# Designing a minibinder for a YdhG-like protein

The target is a bacterial YdhG-like domain-containing protein.

Target sequence: MTQYKADDLLNAMPDAVAELANRVRLTIMEHTPDCDEATIPAAKSIHYILQGPDYIPGPFLTLALTPRSIKLHFLYGDQLSDPDRLLEGFGGRQRIAAIQSVDDAQHPGLIGLIDQARKLRKR

Starting binder sequence: EFKFDYNNPKDQIIYQAGKIYMKIFNYDDIDDAAKLFRLYLDTKDDYEELVAYFFEYSRKKNIPFLDSDIKKLKKLVKKL

Predicted structure:
């Protein structure tokens, strides 16, 4: 259901952006099997919602797309250890990783950030 | 740094959208929720589509008590 809506957003993007975004989606879902995708097409974004008794329920990642860019928002990103310096941001809680290549989408540092972000929300 | 200007019609819209997002998804930071919408909502059509999305979500997830919040968002978008 939510994956069907994500495909609608991706189908509106250039093929290169859509393919790379799908690789990021696979990385997220592989390392966070307990989450749901909630796609908000008006905001050009896919929101990753933690569910189940082991987590504080709610969003922790937002994958945002334009025709030229893919950005992964870490909604509690200010608390993450980022030794590979993948995150950008200003003020507030959010941090952003720009995804420009398949290597970025599969980067061990990005996977580590996703794992930390998930663990921050464990009960 | 992002700050809300409650006299700015677009800021009223993104703040109200952020409130709805927090209630739907159990998010706990209104300013950060609003920042997401401010970054990626661009045109009046985007705002109208968001209103429709929230109504559809409320109906499908059976959260009818959100309808008054979503109607408020719709009114703000209509003024734009």
């Amino acid at each position: 259901m939510t994956q069907y809506k994500a495909d609608d957003l991706l189908n509106a993007m250039p093929d290169a952006v859509a393919e790379l975004a799908n690789r990021v989606r696979l990385t997220i879902m592989e390392h966070t099997p307990d989450c749901d995708e909630a796609t908000i097409p008006a905001a050009k974004s896919i929101h990753y919602i933690l569910q189940g008794p082991d987590y504080i329920p709610g969003p922790f990642l937002t994958l945002a797309l334009t025709p030229r860019s893919i950005k992964l928002h870490f909604l509690y990103g200010d608390q993450l250890s980022d030794p590979d310096r993948l995150l950008e941001g200003f003020g507030g809680r959010q941090r952003i990783a720009a995804i420009q290549s398949v290597d970025d989408a599969q980067h061990p540092g990005l996977i580590g950030l996703i794992d930390q972000a998930r663990k921050l929300r464990k009960r | 740094e992002f700050k809300f200007d409650y006299n700015n019609p677009k800021d009223q819209i993104i703040y109200q959208a952020g409130k709805i997002y927090m209630k739907i998804f159990n998010y706990d930071d209104i300013d950060d929720a609003a920042k997401l919408f401010r970054l990626y909502l661009d045109t009046k059509d985007d705002y109208e589509e968001l209103v429709a999305y929230f109504f559809e979500y409320s109906r499908k997830k059976n959260i009818p008590f959100l309808d008054s919040d979503i109607k408020k968002l719709k009114k703000l978008v209509k003024k734009l």

All structures here are computed, and every effect is a prediction made from the modelled interface rather than a measurement.

## Design 1

Problem: What does Leu36→Ala, in the binder's second helix, do to the starting design?

Solution: Predicted affinity is far lower. Leu36 rests against the target's Thr62, His73, Leu75 and Gln94, and with alanine no reliable binding pose emerges. A lone methyl group probably cannot fill the space among these residues. Leucine stays.

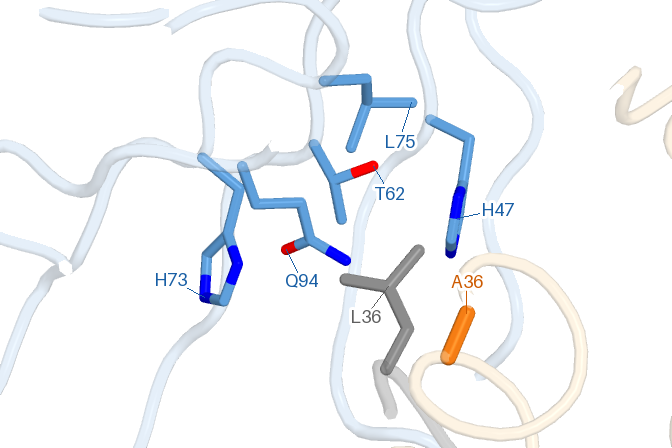
Leu36→Ala is laid onto the earlier pose, with the old side chain gray, the new one orange and target residues, including Thr62, His73, Leu75 and Gln94, blue. These views use one predicted model apiece and draw its polar contacts as dashes; only those that persist from model to model count as bonds in the text.

## Design 2

Problem: How does the binder fare with Tyr21→Met + Leu36→Glu, in its first and second helices?

Solution: The predicted effect is strongly negative, and the binder's placement becomes uncertain. Tyr21 lies against target Ile40, His47 and Pro59, and methionine lacks the hydroxyl that hydrogen-bonds to His47. Glutamate brings a charge to where Leu36 provides nonpolar packing. Either could be responsible, and neither is kept.

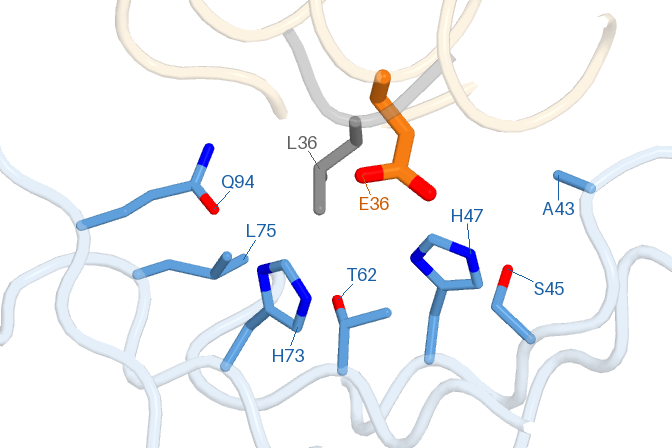
Leu36→Glu is overlaid on the earlier pose near target Thr62, His73, Leu75 and Gln94.

## Design 3

Problem: What follows from Asp45→Lys + Glu56→Asp, both in the binder's third helix?

Solution: Predicted affinity is higher. Glu56 has no lasting contact with the target, whereas the shorter Asp56 touches target Met1. Position 45 makes no steady contact before or after, although reversing its charge might alter the local electrostatics. Their contributions cannot be separated, and both pass into the best design so far.

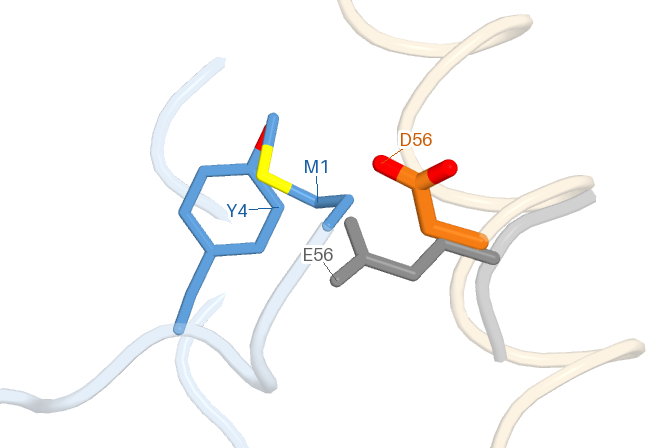
Glu56→Asp appears with target Met1 and Tyr4.

## Design 4

Problem: What is the effect of Leu41→Ser + Leu50→Gln, in the loop after the binder's second helix and in its third helix?

Solution: The pair lowers predicted affinity. Leu41 sits against target Ala42 and Ala43, while Leu50 grazes target Ile40 and Ala42. Both new residues touch Ala42 and hydrogen-bond to its backbone. Elsewhere, binder Phe25 and Phe37 gain packing, but Tyr27 and Asp32 each lose a hydrogen bond to the target's backbone. The new polar contacts apparently do not repay what is given up, so both leucines stay.

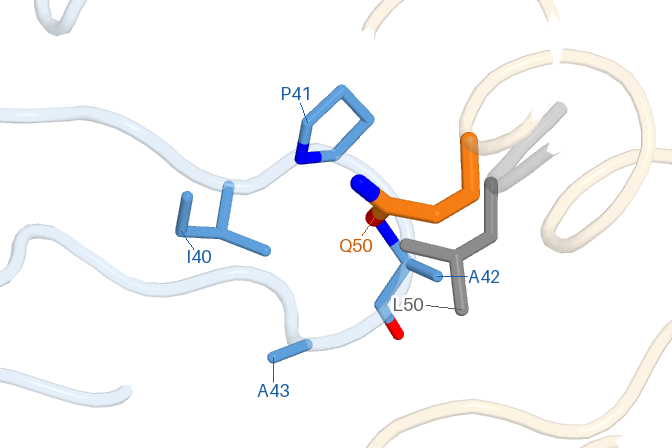
Leu50→Gln is shown beside target Ile40, Pro41, Ala42 and Ala43.

## Design 5

Problem: What happens with Tyr27→Ile + Phe37→Asp, in the loop after the binder's first helix and in its second helix?

Solution: Predicted affinity is much lower, with no dependable pose. Tyr27 meets target Pro59, Leu75 and Tyr76 and hydrogen-bonds to the Leu75 backbone, while Phe37 covers target Ala43. Two aromatic rings go at once and a charge arrives at a nonpolar contact, so the cause may lie at either position. The pair is dropped.

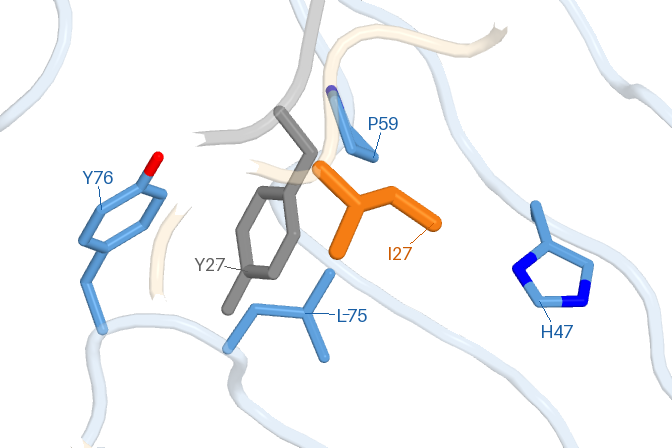
Tyr27→Ile is placed on the earlier pose among target His47, Pro59, Leu75 and Tyr76.

## Design 6

Problem: How does the binder respond to Phe25→Glu + Lys61→Arg, in its first and third helices?

Solution: The predicted effect is large and negative, and the complex cannot be modelled with confidence. Phe25 occupies a hydrophobic patch formed by target Ala38, Ile49 and Pro59, a poor setting for a carboxylate. That is the likelier cause, since Lys61 has no steady target contact and arginine keeps its charge, but the pairing leaves this unproven. Neither is retained.

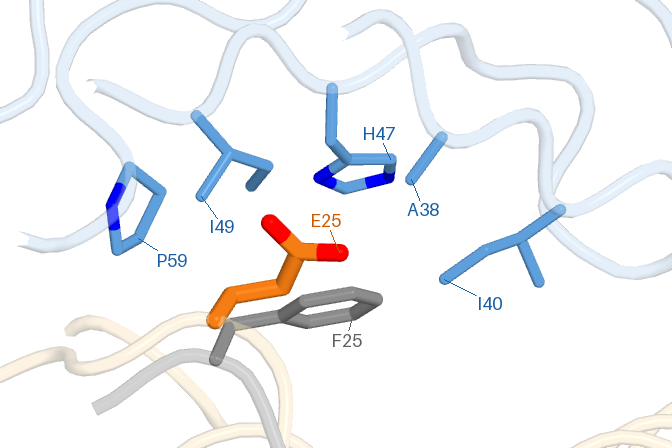
Phe25→Glu is superimposed on the earlier pose by target Ala38, Ile49 and Pro59.

## Design 7

Problem: What does Tyr21→Thr do on its own in the binder's first helix?

Solution: It gives far lower predicted affinity and no trustworthy pose. Threonine has a hydroxyl, but is probably too short to reproduce tyrosine's hydrogen bond to target His47 or its packing against Ile40 and Pro59. Tyrosine remains.

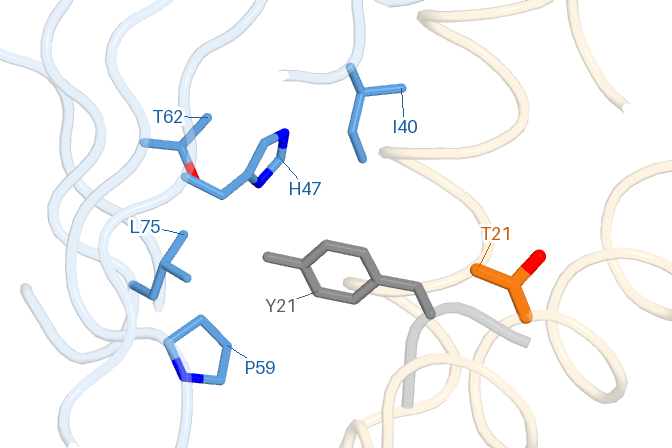
Tyr21→Thr is laid onto the earlier pose near target Ile40, His47 and Pro59.

## Design 8

Problem: What comes of the single loop substitution Tyr27→Leu?

Solution: The predicted effect is strongly negative. The binder shifts, and Leu27 lies against target Ile40 instead of Pro59, Leu75 and Tyr76. Binder Asp32 also loses its hydrogen bonds to the backbone of target Arg93 and Gln94. As neither leucine nor isoleucine offers a ring or a hydroxyl, these features plausibly help set the pose. Tyr27 is kept.

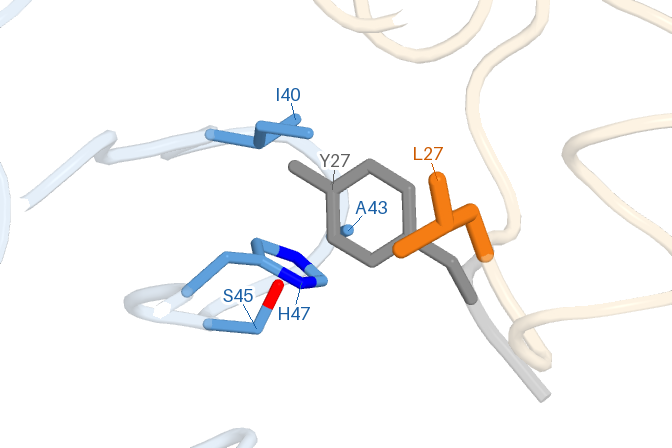
Tyr27→Leu is shown with the old binder laid onto the new pose, near target Ile40, Ala43, Ser45 and His47.

## Design 9

Problem: How does Leu41→Val, just past the binder's second helix, affect the design?

Solution: The predicted effect is positive. Leucine touches target Ala42 and Ala43, valine touches only Ala43, and binder Asp56 gains packing against target Tyr4. A smaller side chain that is still nonpolar may let the third helix settle more favorably. With Val41 added to Lys45 and Asp56, this becomes the best design so far.

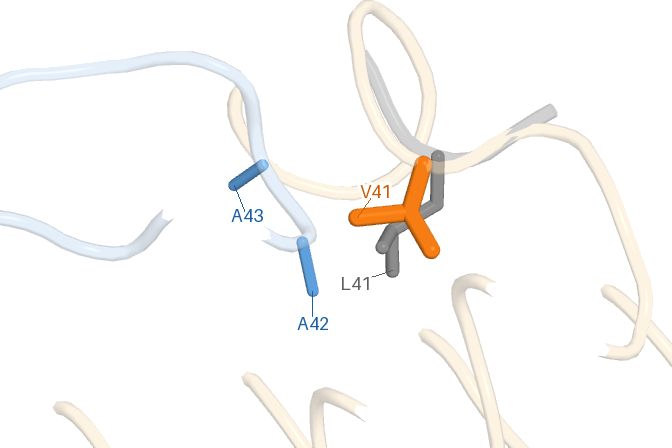
Leu41→Val appears next to target Ala42 and Ala43.

## Design 10

Problem: What results from Tyr40→Gln in the binder's second helix?

Solution: Predicted affinity is lower. Tyr40 nestles against target Ala43, Ala64 and His73 and hydrogen-bonds to His73. Glutamine keeps the alanine contacts and bonds to the backbone of target Ala43, Lys44 and Leu65, but loses His73, while binder Leu36 parts from target Gln94. The ring's fit seems to be worth more than extra hydrogen bonds, and tyrosine stays.

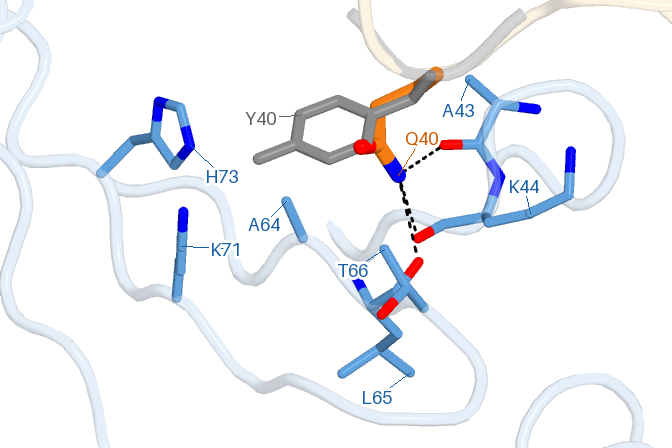
Tyr40→Gln is drawn with target Ala43, Lys44, Ala64, Leu65 and His73.

## Design 11

Problem: What does Asn26→Lys do in the loop after the binder's first helix?

Solution: Predicted affinity is about the same. Asparagine's hydrogen bond to the backbone of target Pro57 gives way to lysine lying against that proline. Nearby, binder Asp28 gains packing with target Tyr76 as binder Asp29 loses it with target Arg93. The exchanges appear to balance, and the substitution is not adopted.

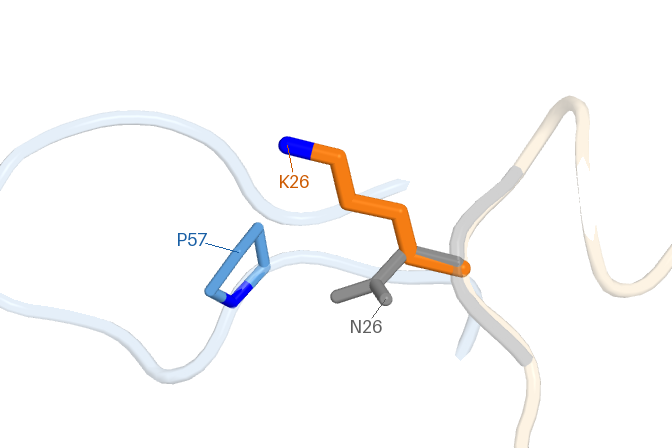
Asn26→Lys is shown beside target Pro57.

## Design 12

Problem: How does Asp46→Asn, in the binder's third helix, turn out?

Solution: Predicted affinity is far lower, and no reliable pose is found. Asp46 forms a salt bridge with target Lys44. Asparagine is nearly the same size but neutral, which suggests that the charge itself matters here. Aspartate is retained.

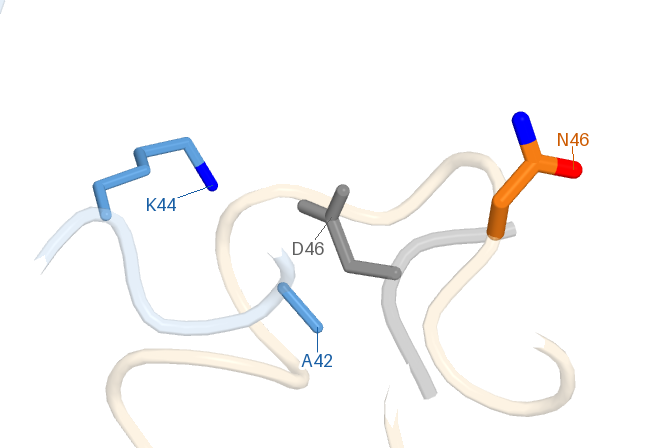
Asp46→Asn is overlaid on the earlier pose with target Ala42 and Lys44.

## Design 13

Problem: What changes with Phe37→Ile in the binder's second helix?

Solution: The predicted effect is negative. Phenylalanine reaches target Ala43, whereas isoleucine holds no steady contact. Binder Phe25 and Tyr27 pick up contacts with target His47, but binder Tyr21 loses its hydrogen bond there, and both Tyr21 and Phe25 leave target Pro59. The ring at 37 may help position the other aromatics, and it stays.

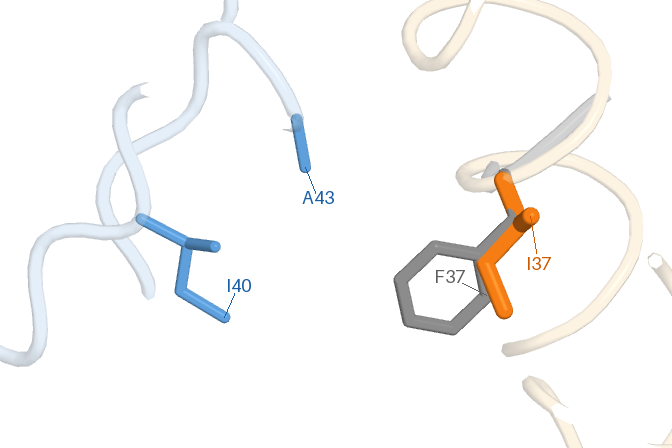
Phe37→Ile appears with target Ile40 and Ala43.

## Design 14

Problem: What do Phe25→Tyr + Tyr40→Gln do together in the binder's first two helices?

Solution: They give much lower predicted affinity. Tyr25 still covers target Ala38, Ile49 and Pro59, and Gln40 again trades target His73 for backbone hydrogen bonds. Binder Asp28 loses its bond to target Tyr76, and Asp56 its packing with target Tyr4. The drop exceeds that of Gln40 alone, suggesting that a hydroxyl suits the hydrophobic patch poorly, at least in this combination. Both are discarded.

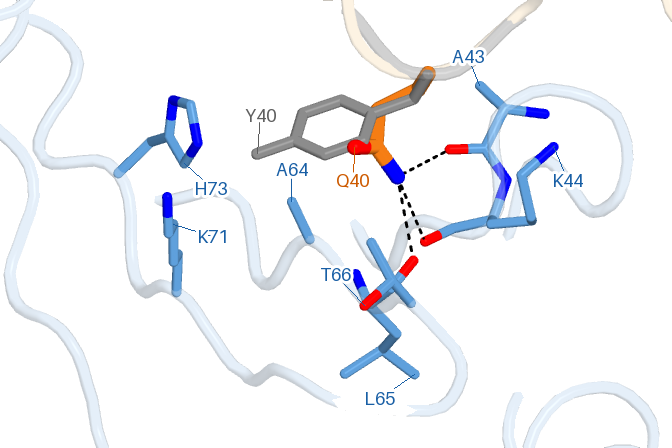
Tyr40→Gln is seen among target Ala43, Lys44, Ala64, Leu65 and His73.

## Design 15

Problem: What about Tyr40→Gln + Tyr53→Phe, in the binder's second and third helices?

Solution: A strongly negative effect is predicted. Gln40 makes the same backbone bonds but now loses target Ala64 as well as His73. Phe53 keeps tyrosine's packing against target Tyr4 and Ile40, so the contacts do not fully explain why this pair fares worse than Gln40 alone. Both tyrosines remain.

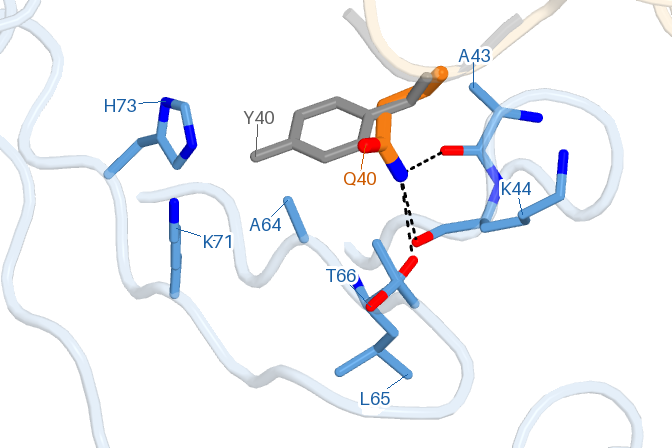
Tyr40→Gln is pictured near target Ala43, Lys44, Ala64, Leu65 and His73.

## Design 16

Problem: How does Leu50→Ile + Tyr53→Phe play out in the binder's third helix?

Solution: Predicted affinity is far lower. Leu50 rests on target Ala42, but isoleucine only brushes Ala42 and Ala43. Phe53 keeps target Ile40 and loses Tyr4, and binder Asp56 loses both its hydrogen bond and its packing with Tyr4. Isoleucine's branching near the backbone may disturb how this helix sits, though its role is not isolated. Neither is kept.

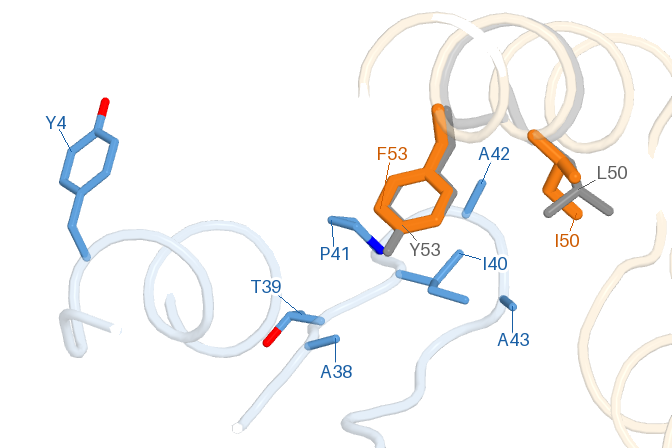
Leu50→Ile + Tyr53→Phe are shown with target Tyr4, Ile40, Ala42 and Ala43.

## Design 17

Problem: What is the outcome of Leu39→Val in the binder's second helix?

Solution: The predicted effect is roughly neutral. Both side chains lean on target Phe90, and binder Tyr53 gains a contact with target Thr39. A smaller hydrophobic residue seems sufficient here, but the best design so far keeps leucine.

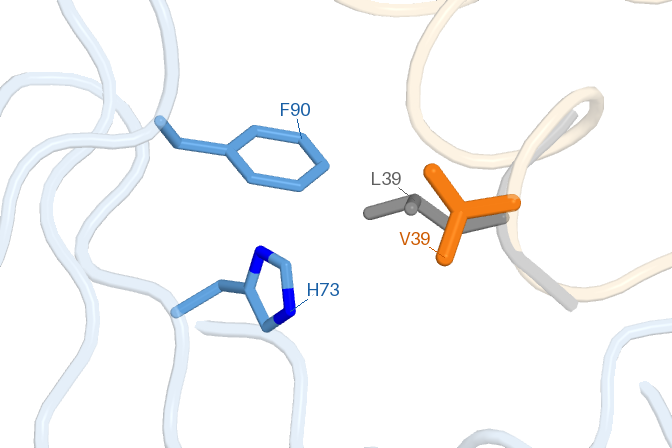
Leu39→Val is drawn beside target His73 and Phe90.

## Design 18

Problem: What happens with Tyr53→Phe + Lys60→Gln, both in the binder's third helix?

Solution: Predicted affinity hardly moves. Phe53 preserves the packing with target Tyr4 and Ile40, and Gln60 settles against target Met1, which lysine only skims. The hydroxyl at 53 looks dispensable in this setting, unless Gln60 is offsetting its loss. The pair is not carried forward.

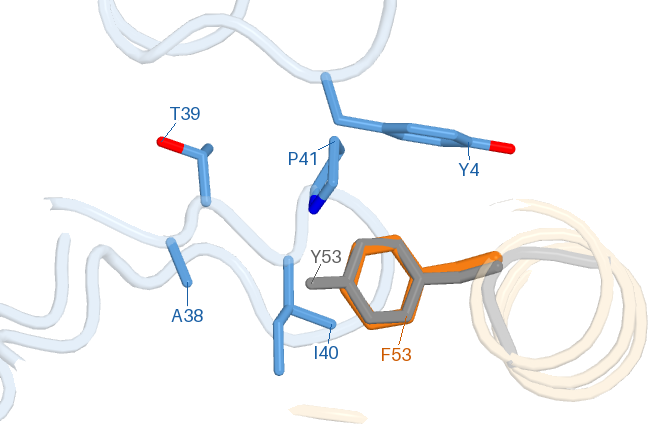
Tyr53→Phe appears near target Tyr4, Thr39 and Ile40.

## Design 19

Problem: What does Arg59→Tyr do in the binder's third helix?

Solution: It leaves predicted affinity essentially unchanged. Neither residue makes a lasting contact with the target, which probably explains why swapping a charge for a ring matters so little. Arginine stays.

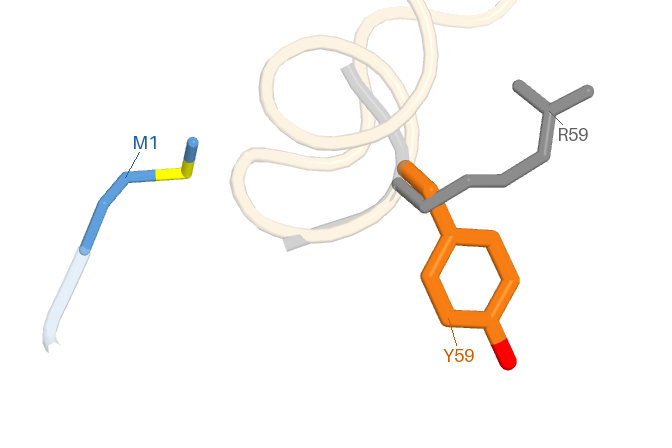
Arg59→Tyr is shown with target Met1.

## The final design and what the target wants

The best overall is design 9, which carries Leu41→Val + Asp45→Lys + Glu56→Asp. Its predicted affinity is higher than the starting binder's, and its interface is modelled with confidence.

Final binder sequence: EFKFDYNNPKDQIIYQAGKIYMKIFNYDDIDDAAKLFRLYVDTKKDYEELVAYFFDYSRKKNIPFLDSDIKKLKKLVKKL

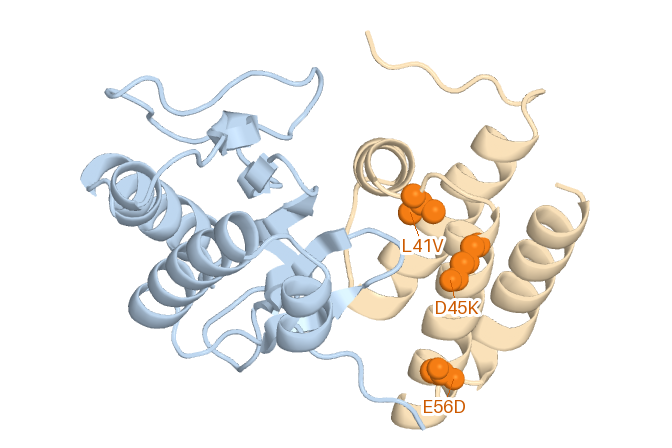
The final complex shows the target in pale blue and the binder in pale orange, with side chains that differ from the start as orange spheres.

The predictions favor a binder centered on large aromatic and hydrophobic side chains. Single substitutions support Tyr21 at target His47, Tyr27 at target Leu75 and Tyr76, Leu36 and Tyr40 around target His73, and Phe37 at target Ala43. Phe25 on the target's hydrophobic patch and Leu50 at target Ala42 also look preferred, though that evidence comes only from pairs.

Around this center, the predictions favor a negative charge at binder position 46, facing target Lys44, and a compact nonpolar residue at 41. Lys45 and Asp56 are favored as a pair, with Asp56 reaching target Tyr4 in the final model. Binder Asp28 and Asp29 form salt bridges with target Arg93, and Asp32 bonds to the backbone there, but none of the three is varied. Binder positions 26, 39 and 59 tolerate the replacements tried.

The predictions argue against shrinking the central side chains, replacing their rings with aliphatic groups, putting charges on nonpolar patches, neutralizing Asp46, or giving up close packing merely to add hydrogen bonds.